Q: The target is a ferrous iron transporter FeoA-like domain-containing protein from Enterococcaceae.

Target sequence: MEKLAEVAPNQTFVVKKVAAPTEVQKHLQNLGLLPGSQVVLLKSKGLDGIVLVQNARLALDQSLLAAILVEPAAEKGEILSLDQLTVGDKGKVIKIFGEGAVKRRLMDMGLTKNVLLTVRKLAPLGDPIEINLRGYELSLRKSEAEYILVTLIKEG

Starting minibinder: DEREEFRELINSVYIFLPVWRDLSKEERREKFLNFFDLYKDFYGDTEEINEFEDEVLEYFLKQ

Computed backbone of the complex, before any changes:
């Protein structure tokens, strides 16, 4: 078992134990963080971090990140930014990071929560990335794909 | 949706309220501002989220 504070970011883990005060555990459970839940460490700053659980992004401090014990999940359900996928990979959109015109443009192109996509082509330098989205093709810059968080869908 | 990001910030602060009551007001302010900075780094800095920061901070410091 590993502490959530010490895991690699953007990888899926399964919660095994939550060693927190009862009131804190109750609040976490109401938001979907309990033994058996999948979690992803999305961002760390200092000793704190944002974690993803059941589509909620929760800030947790060092004491709680250290109190949540996890183990690596199966490859299915791994969470990555779109630029890290390879040809043939399929993903389900979780969200788009950032603000302003870039986010709006990506959402207008159909990159919204729960949409399925497949990586069709990668140029040799990883830019552009051609994806299939809802039956149509899109070409994205690597810099745009870095804003798009997906759950990797691995077909056995 | 920007309202969803605010809800997530509020949920995060609410989770820690029982633990933060044992901290000084200065320590609680620091904890809150660290969480707020995380969300701004993650979602982006908007005028709406900054206005919300002051309101929520005052509420929790009075607890």
């Amino acid at each position: 078992m590993e502490k959530l504070a010490e895991v690699a970011p953007n990888q899926t883990f399964v919660v095994k134990k939550v060693a927190a005060p009862t009131e804190v555990q109750k609040h976490l459970q109401n938001l979907g963080l309990l033994p058996g839940s999948q979690v992803v460490l999305l961002k760390s700053k200092g000793l704190d971090g944002i974690v993803l659980v059941q589509n909620a992004r929760l800030a947790l401090d060092q004491s709680l990140l250290a109190a949540i014990l996890v183990e690596p999940a199966a490859e299915k359900g791994e969470i990555l930014s779109l630029d890290q996928l390879t040809v043939g990979d399929k993903g389900k959109v979780i969200k788009i990071f950032g603000e302003g015109a870039v986010k709006r443009r990506l959402m207008d192109m159909g990159l919204t929560k729960n949409v399925l996509l497949t990586v069709r082509k990668l140029a040799p330098l990883g830019d552009p990335i051609e994806i299939n989205l809802r039956g149509y093709e899109l070409s994205l810059r690597k810099s745009e794909a870095e804003y798009i968080l997906v759950t990797l869908i691995k077909e056995g | 949706d920007e309202r969803e990001e605010f809800r997530e910030l509020i949920n995060s602060v609410y989770i820690f309220l029982p633990v933060w009551r044992d901290l000084s007001k200065e320590e609680r302010r620091e904890k809150f501002l660290n969480f707020f900075d995380l969300y701004k780094d993650f979602y982006g800095d908007t005028e709406e989220i900054n206005e919300f920061e002051d309101e929520v901070l005052e509420y929790f410091l009075k607890q």

A: Every structure and outcome here is a prediction, and none rests on a binding measurement.

Q: What do the binder edits F16N and G44P do in the first round?

A: They are predicted to improve binding, and the pair becomes the baseline. On the binder's first helix, F16 lies against target L60, D61 and L64. N16 keeps L60 and hydrogen-bonds to the backbone of A59 and D61, while binder V19 and W20 gain contact with D61. A small amide plausibly suits exposed backbone better than a ring does. P44, in a loop, only grazes target Y147, but its share cannot be separated.

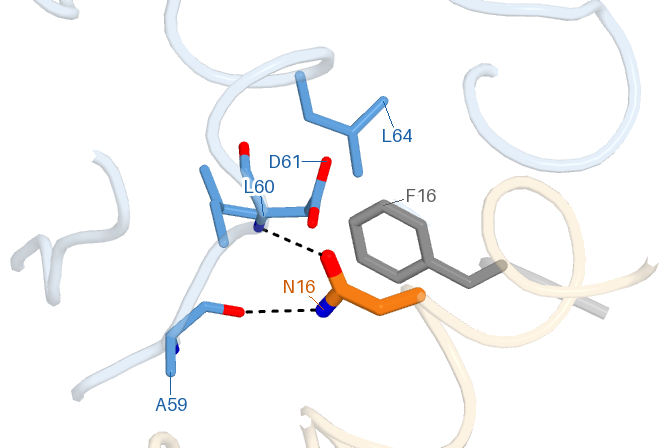
F16N is shown beside target A59, L60, D61 and L64, with the old side chain gray, the new one orange and target residues blue. Here and below, any dashes link polar atoms that lie close in one sampled model; the discussion ignores those that don't recur across predictions.

Q: What about R3K with S12K?

A: Predicted affinity falls sharply. S12, in the first helix, sits against target A59 and hydrogen-bonds to its backbone. K12 reaches target R57 and L58 instead, and binder E8 loses its backbone bond to R57. Lysine may be too long for this spot. Position 3 gives up only a faint touch on target E99.

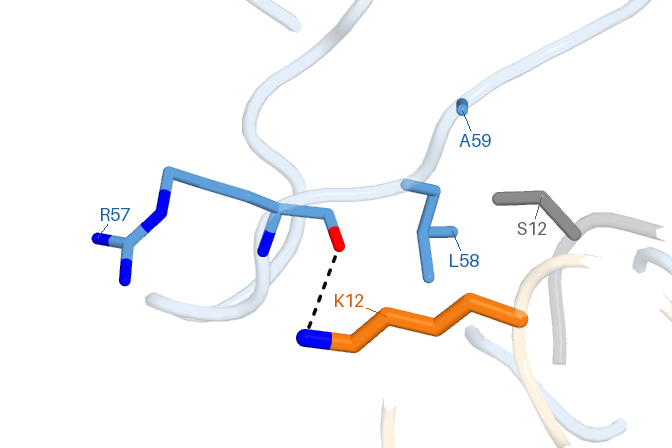
S12K is shown with target R57, L58 and A59.

Q: How do E2M, L38N and P44A fare?

A: They underperform in silico. L38, on the second helix, rests on target K45, G49 and I50. N38 keeps only K45, adding a backbone hydrogen bond that probably cannot replace the lost nonpolar packing. M2 has no lasting contact, and A44 meets target S143.

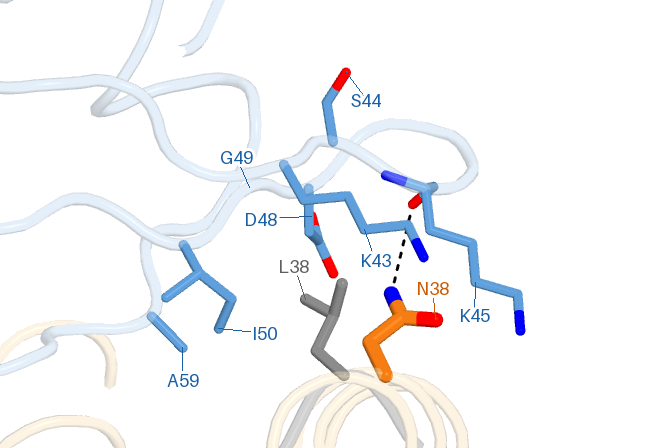
L38N appears among target K45, G49, I50 and their neighbors.

Q: And V19Q with N34W?

A: This variant is expected to be a much weaker binder. V19 packs against target D61 and L64, whereas Q19 retains only L64. Binder N16 also leaves target L60, and binder K31 loses its salt bridge to D61, suggesting a loosened patch. Despite its bulk, W34 merely brushes target D48.

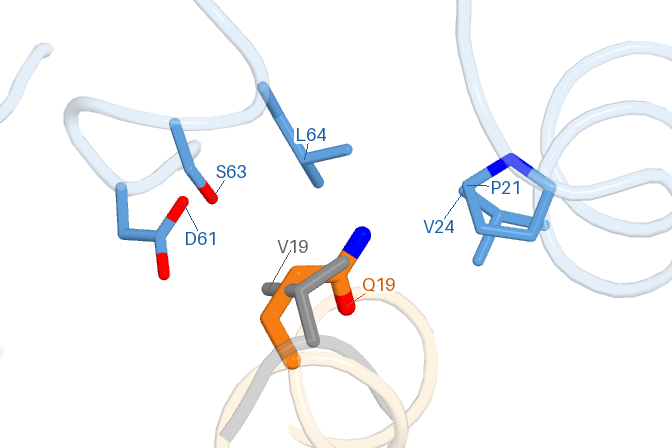
V19Q is drawn with target P21, V24, D61, S63 and L64.

Q: What happens with N34E and Y39F?

A: Predicted affinity holds about steady, and the baseline stays. Without the tyrosine hydroxyl, F39 loses the hydrogen bonds to the backbone of target R57 and A59, along with packing on I50. E34 puts a like charge near target D48. Both look unfavorable, though new contacts from binder Y14 to target H27 and binder P44 to target E146 may compensate.

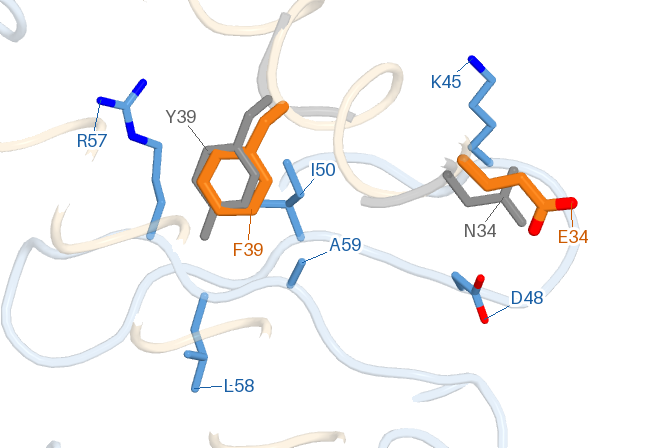
Y39F and N34E are shown with target K45, D48, I50, R57 and A59.

Q: What comes of R3F and F42Y?

A: They perform much like the baseline in silico and are not kept. F42, on the second helix, lies against target L42, I50 and R57, while Y42 meets K43 and R57. The site seems to tolerate a similar ring with a hydroxyl. F3 finds no steady partner.

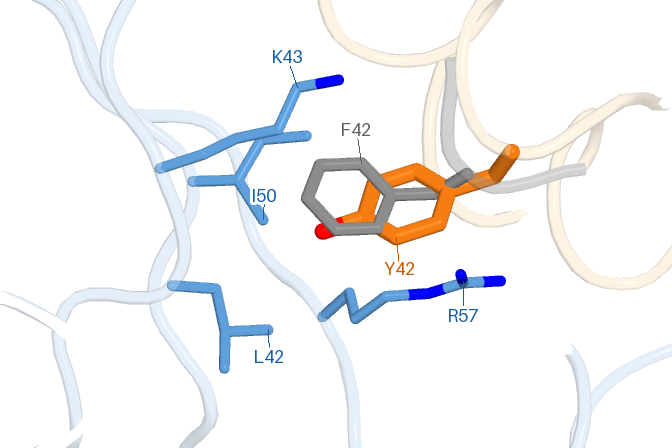
F42Y is drawn beside target L42, K43, I50 and R57.

Q: Suppose the edits are Y14N, K31H and P44F?

A: They are predicted to impair binding severely. The variant cannot be placed on the target with confidence, so its contacts are unknown. In the baseline, K31 forms salt bridges with target D48 and D61, which a shorter, mostly neutral histidine would struggle to keep. Y14 and P44 only skim the target, but their edits could also matter.

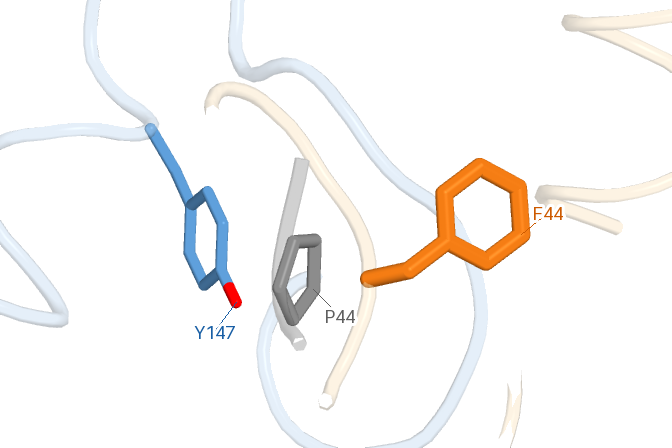
P44F is shown near target Y147, with the variant overlaid on the baseline's pose.

Q: How about K31D with F42W?

A: Predicted affinity decreases steeply, again with no reliable pose. Aspartate would bring negative charge toward target D48 and D61, and tryptophan might crowd the site that F42 occupies by target L42, I50 and R57. Either could be responsible.

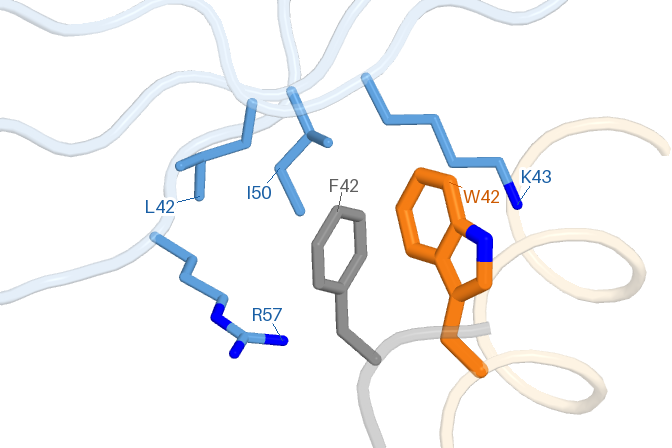
F42W is shown by target L42, K43, I50 and R57, with the variant overlaid on the baseline's pose.

Q: What if E8I accompanies Y39F?

A: The pair is expected to be a weaker binder. E8, in the first helix, hydrogen-bonds to the backbone of target R57 and forms a salt bridge with target K95. I8 only packs on R57, and F39 again lacks its backbone bonds. Since Y39F was tolerated earlier, the cost may lie with E8I, or with removing both polar links to that strand.

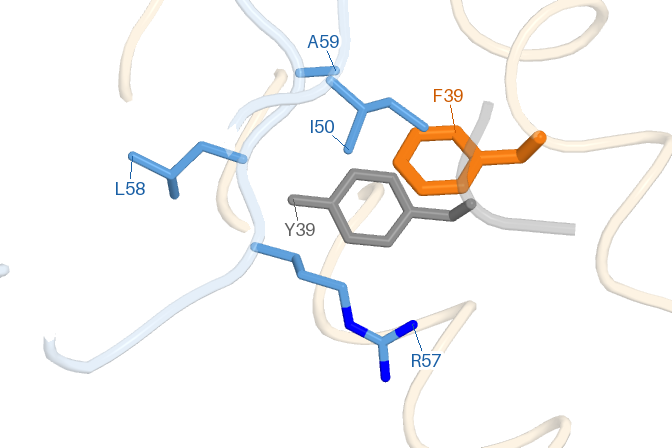
Y39F appears with target I50, R57, L58 and A59.

Q: Where do R3G, E8Q and K31E lead?

A: They underperform badly in silico. E31 faces target D48 and D61 with like charge where lysine formed salt bridges, and binder F35 loses contact with both. Q8 keeps the backbone bond to target R57 but not the salt bridge to K95. Charge repulsion is a likely cause, though G3 may also destabilize the helix.

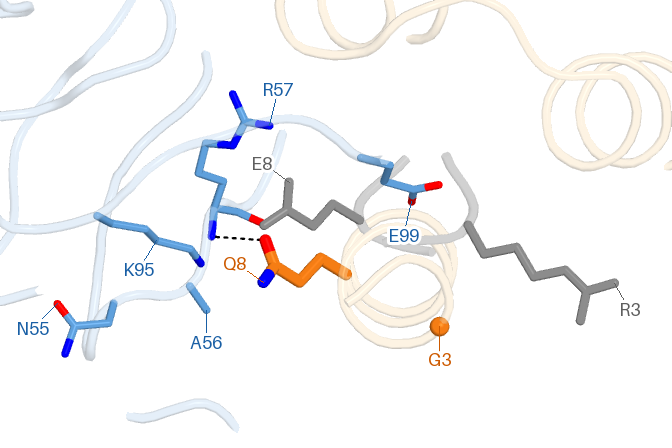
E8Q and R3G are drawn with target A56, R57, K95 and E99.

Q: What is the effect of E2I, D41E and Y43I?

A: Predicted affinity rises substantially, and this variant becomes the baseline. On the second helix, D41's salt bridge with target K43 gives way to packing by E41. I2 and the loop residue I43 lose faint touches on target E99 and R57, respectively, while binder E5 now lies against R57. These modest changes do not explain so large a gain. Glutamate favors helices more than aspartate does, which might help.

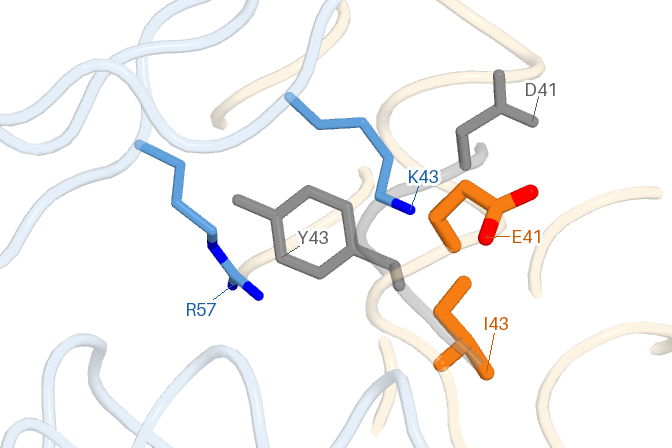
D41E and Y43I are shown with target K43 and R57.

Q: How does that baseline respond to E4M, P18L and K31R?

A: Predicted affinity falls a long way, and the binder shifts on the target. M4 moves from target E99 to I50 and R57, while L18 trades target E23 and V24 for H27. R31 bridges to target D61 but not D48, and binder E5 loses its salt bridge to R57. With the whole pose altered, no single edit can be blamed.

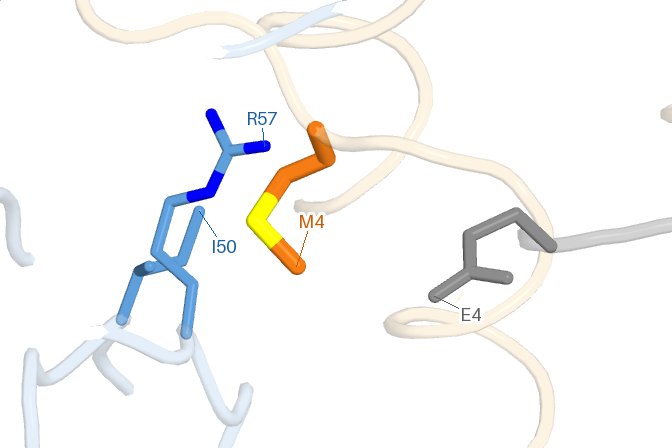
E4M is shown by target I50 and R57, with the old binder overlaid on the new pose.

Q: And E4M and P18L with F42M?

A: These are predicted to impair binding greatly. M4 stays on target E99, and L18 adds target H27 to E23 and V24. M42 keeps target I50 and R57 but misses L42, and binder E5 again lets go of R57. A flexible chain may fill the site less well than a ring, though both other edits also featured in the previous decline.

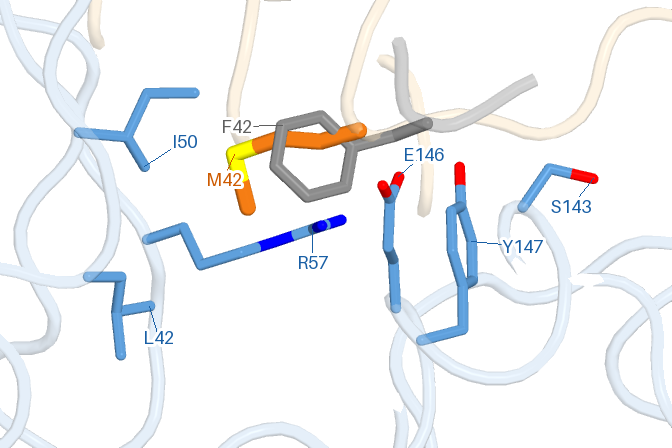
F42M is drawn with target L42, I50, R57 and nearby residues.

Q: What do E8N, F35D and F42I give?

A: The result is expected to be a far weaker binder, with a displaced pose. F35, on the second helix, covers target D48, A59 and L60. D35 loses L60 and probably repels D48. The shorter N8 keeps neither the backbone bond nor the salt bridge to target R57, and I42 exchanges R57 for K43.

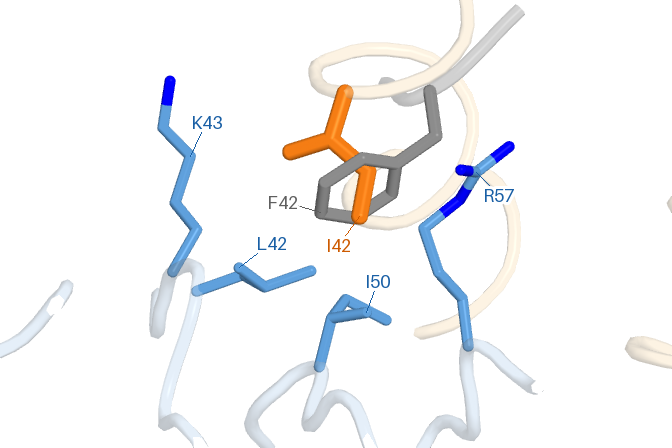
F42I is shown by target L42, K43, I50 and R57, with the old binder overlaid on the new pose.

Q: What about E27K, L38M and F42I?

A: Predicted affinity decreases. Position 27 makes no steady contact either way, and M38 keeps leucine's partners while adding target D48. I42 again leaves target R57, and binder E5, E8 and Y39 each lose a contact with it. A looser hold on that arginine may be the cost.

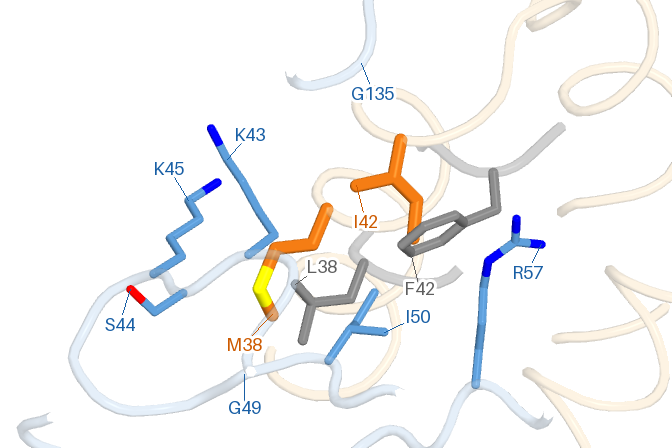
L38M and F42I appear with target K43, K45, I50, R57 and their neighbors.

Q: How do P18L, K31R and F35I compare?

A: They underperform in silico. R31 again bridges only to target D61, I35 swaps target L60 for D61, and binder N16 also loses L60. L18 adds target H27, yet every variant carrying it ranks lower, so extra contact alone seems insufficient.

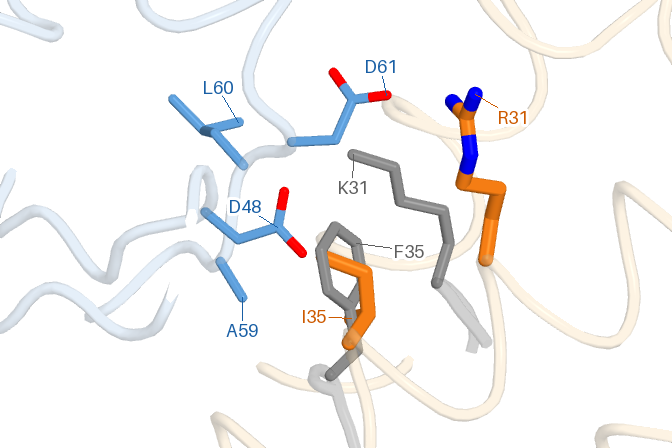
F35I and K31R are drawn with target D48, A59, L60 and D61.

Q: Which design is best overall?

A: The baseline from round eleven, carrying E2I, F16N, D41E, Y43I and G44P. It is expected to be a much stronger binder than the start, and its interface is confidently predicted.

Final sequence: DIREEFRELINSVYINLPVWRDLSKEERREKFLNFFDLYKEFIPDTEEINEFEDEVLEYFLKQ

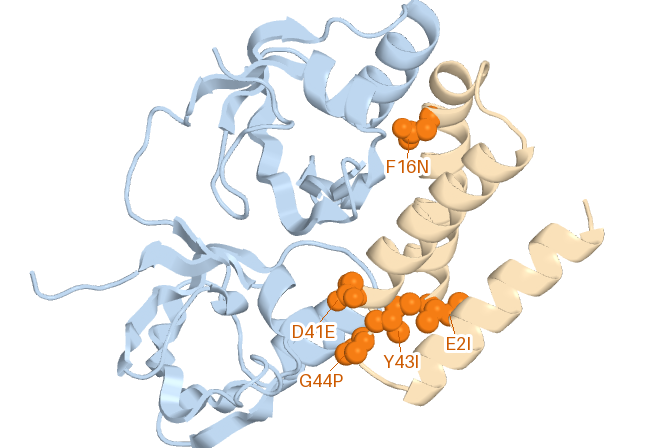
The final complex shows the target in pale blue, the binder in pale orange and side chains that differ from the start as orange spheres.

Q: What does this target want from a binder?

A: The predictions favor hydrogen bonds to the target backbone from R57 to D61, supplied by binder E8, a small S12, N16 and Y39, though Y39's hydroxyl can be spared in one setting. They also favor matched charges, with binder E5 and E8 by target R57 and binder K31 between target D48 and D61.

Nonpolar packing completes the interface. Binder I15, P18 and V19 meet the target's helices, while F35, L38 and a phenylalanine or tyrosine at 42 cover its strands.

The predictions disfavor acids at binder positions 31 and 35, lysine at 12, polar replacements at 19 and 38, leucine at 18, and tryptophan or non-aromatic residues at 42. Even arginine at 31 appears only in lower-ranked variants. Every round combines edits, so each preference remains an inference.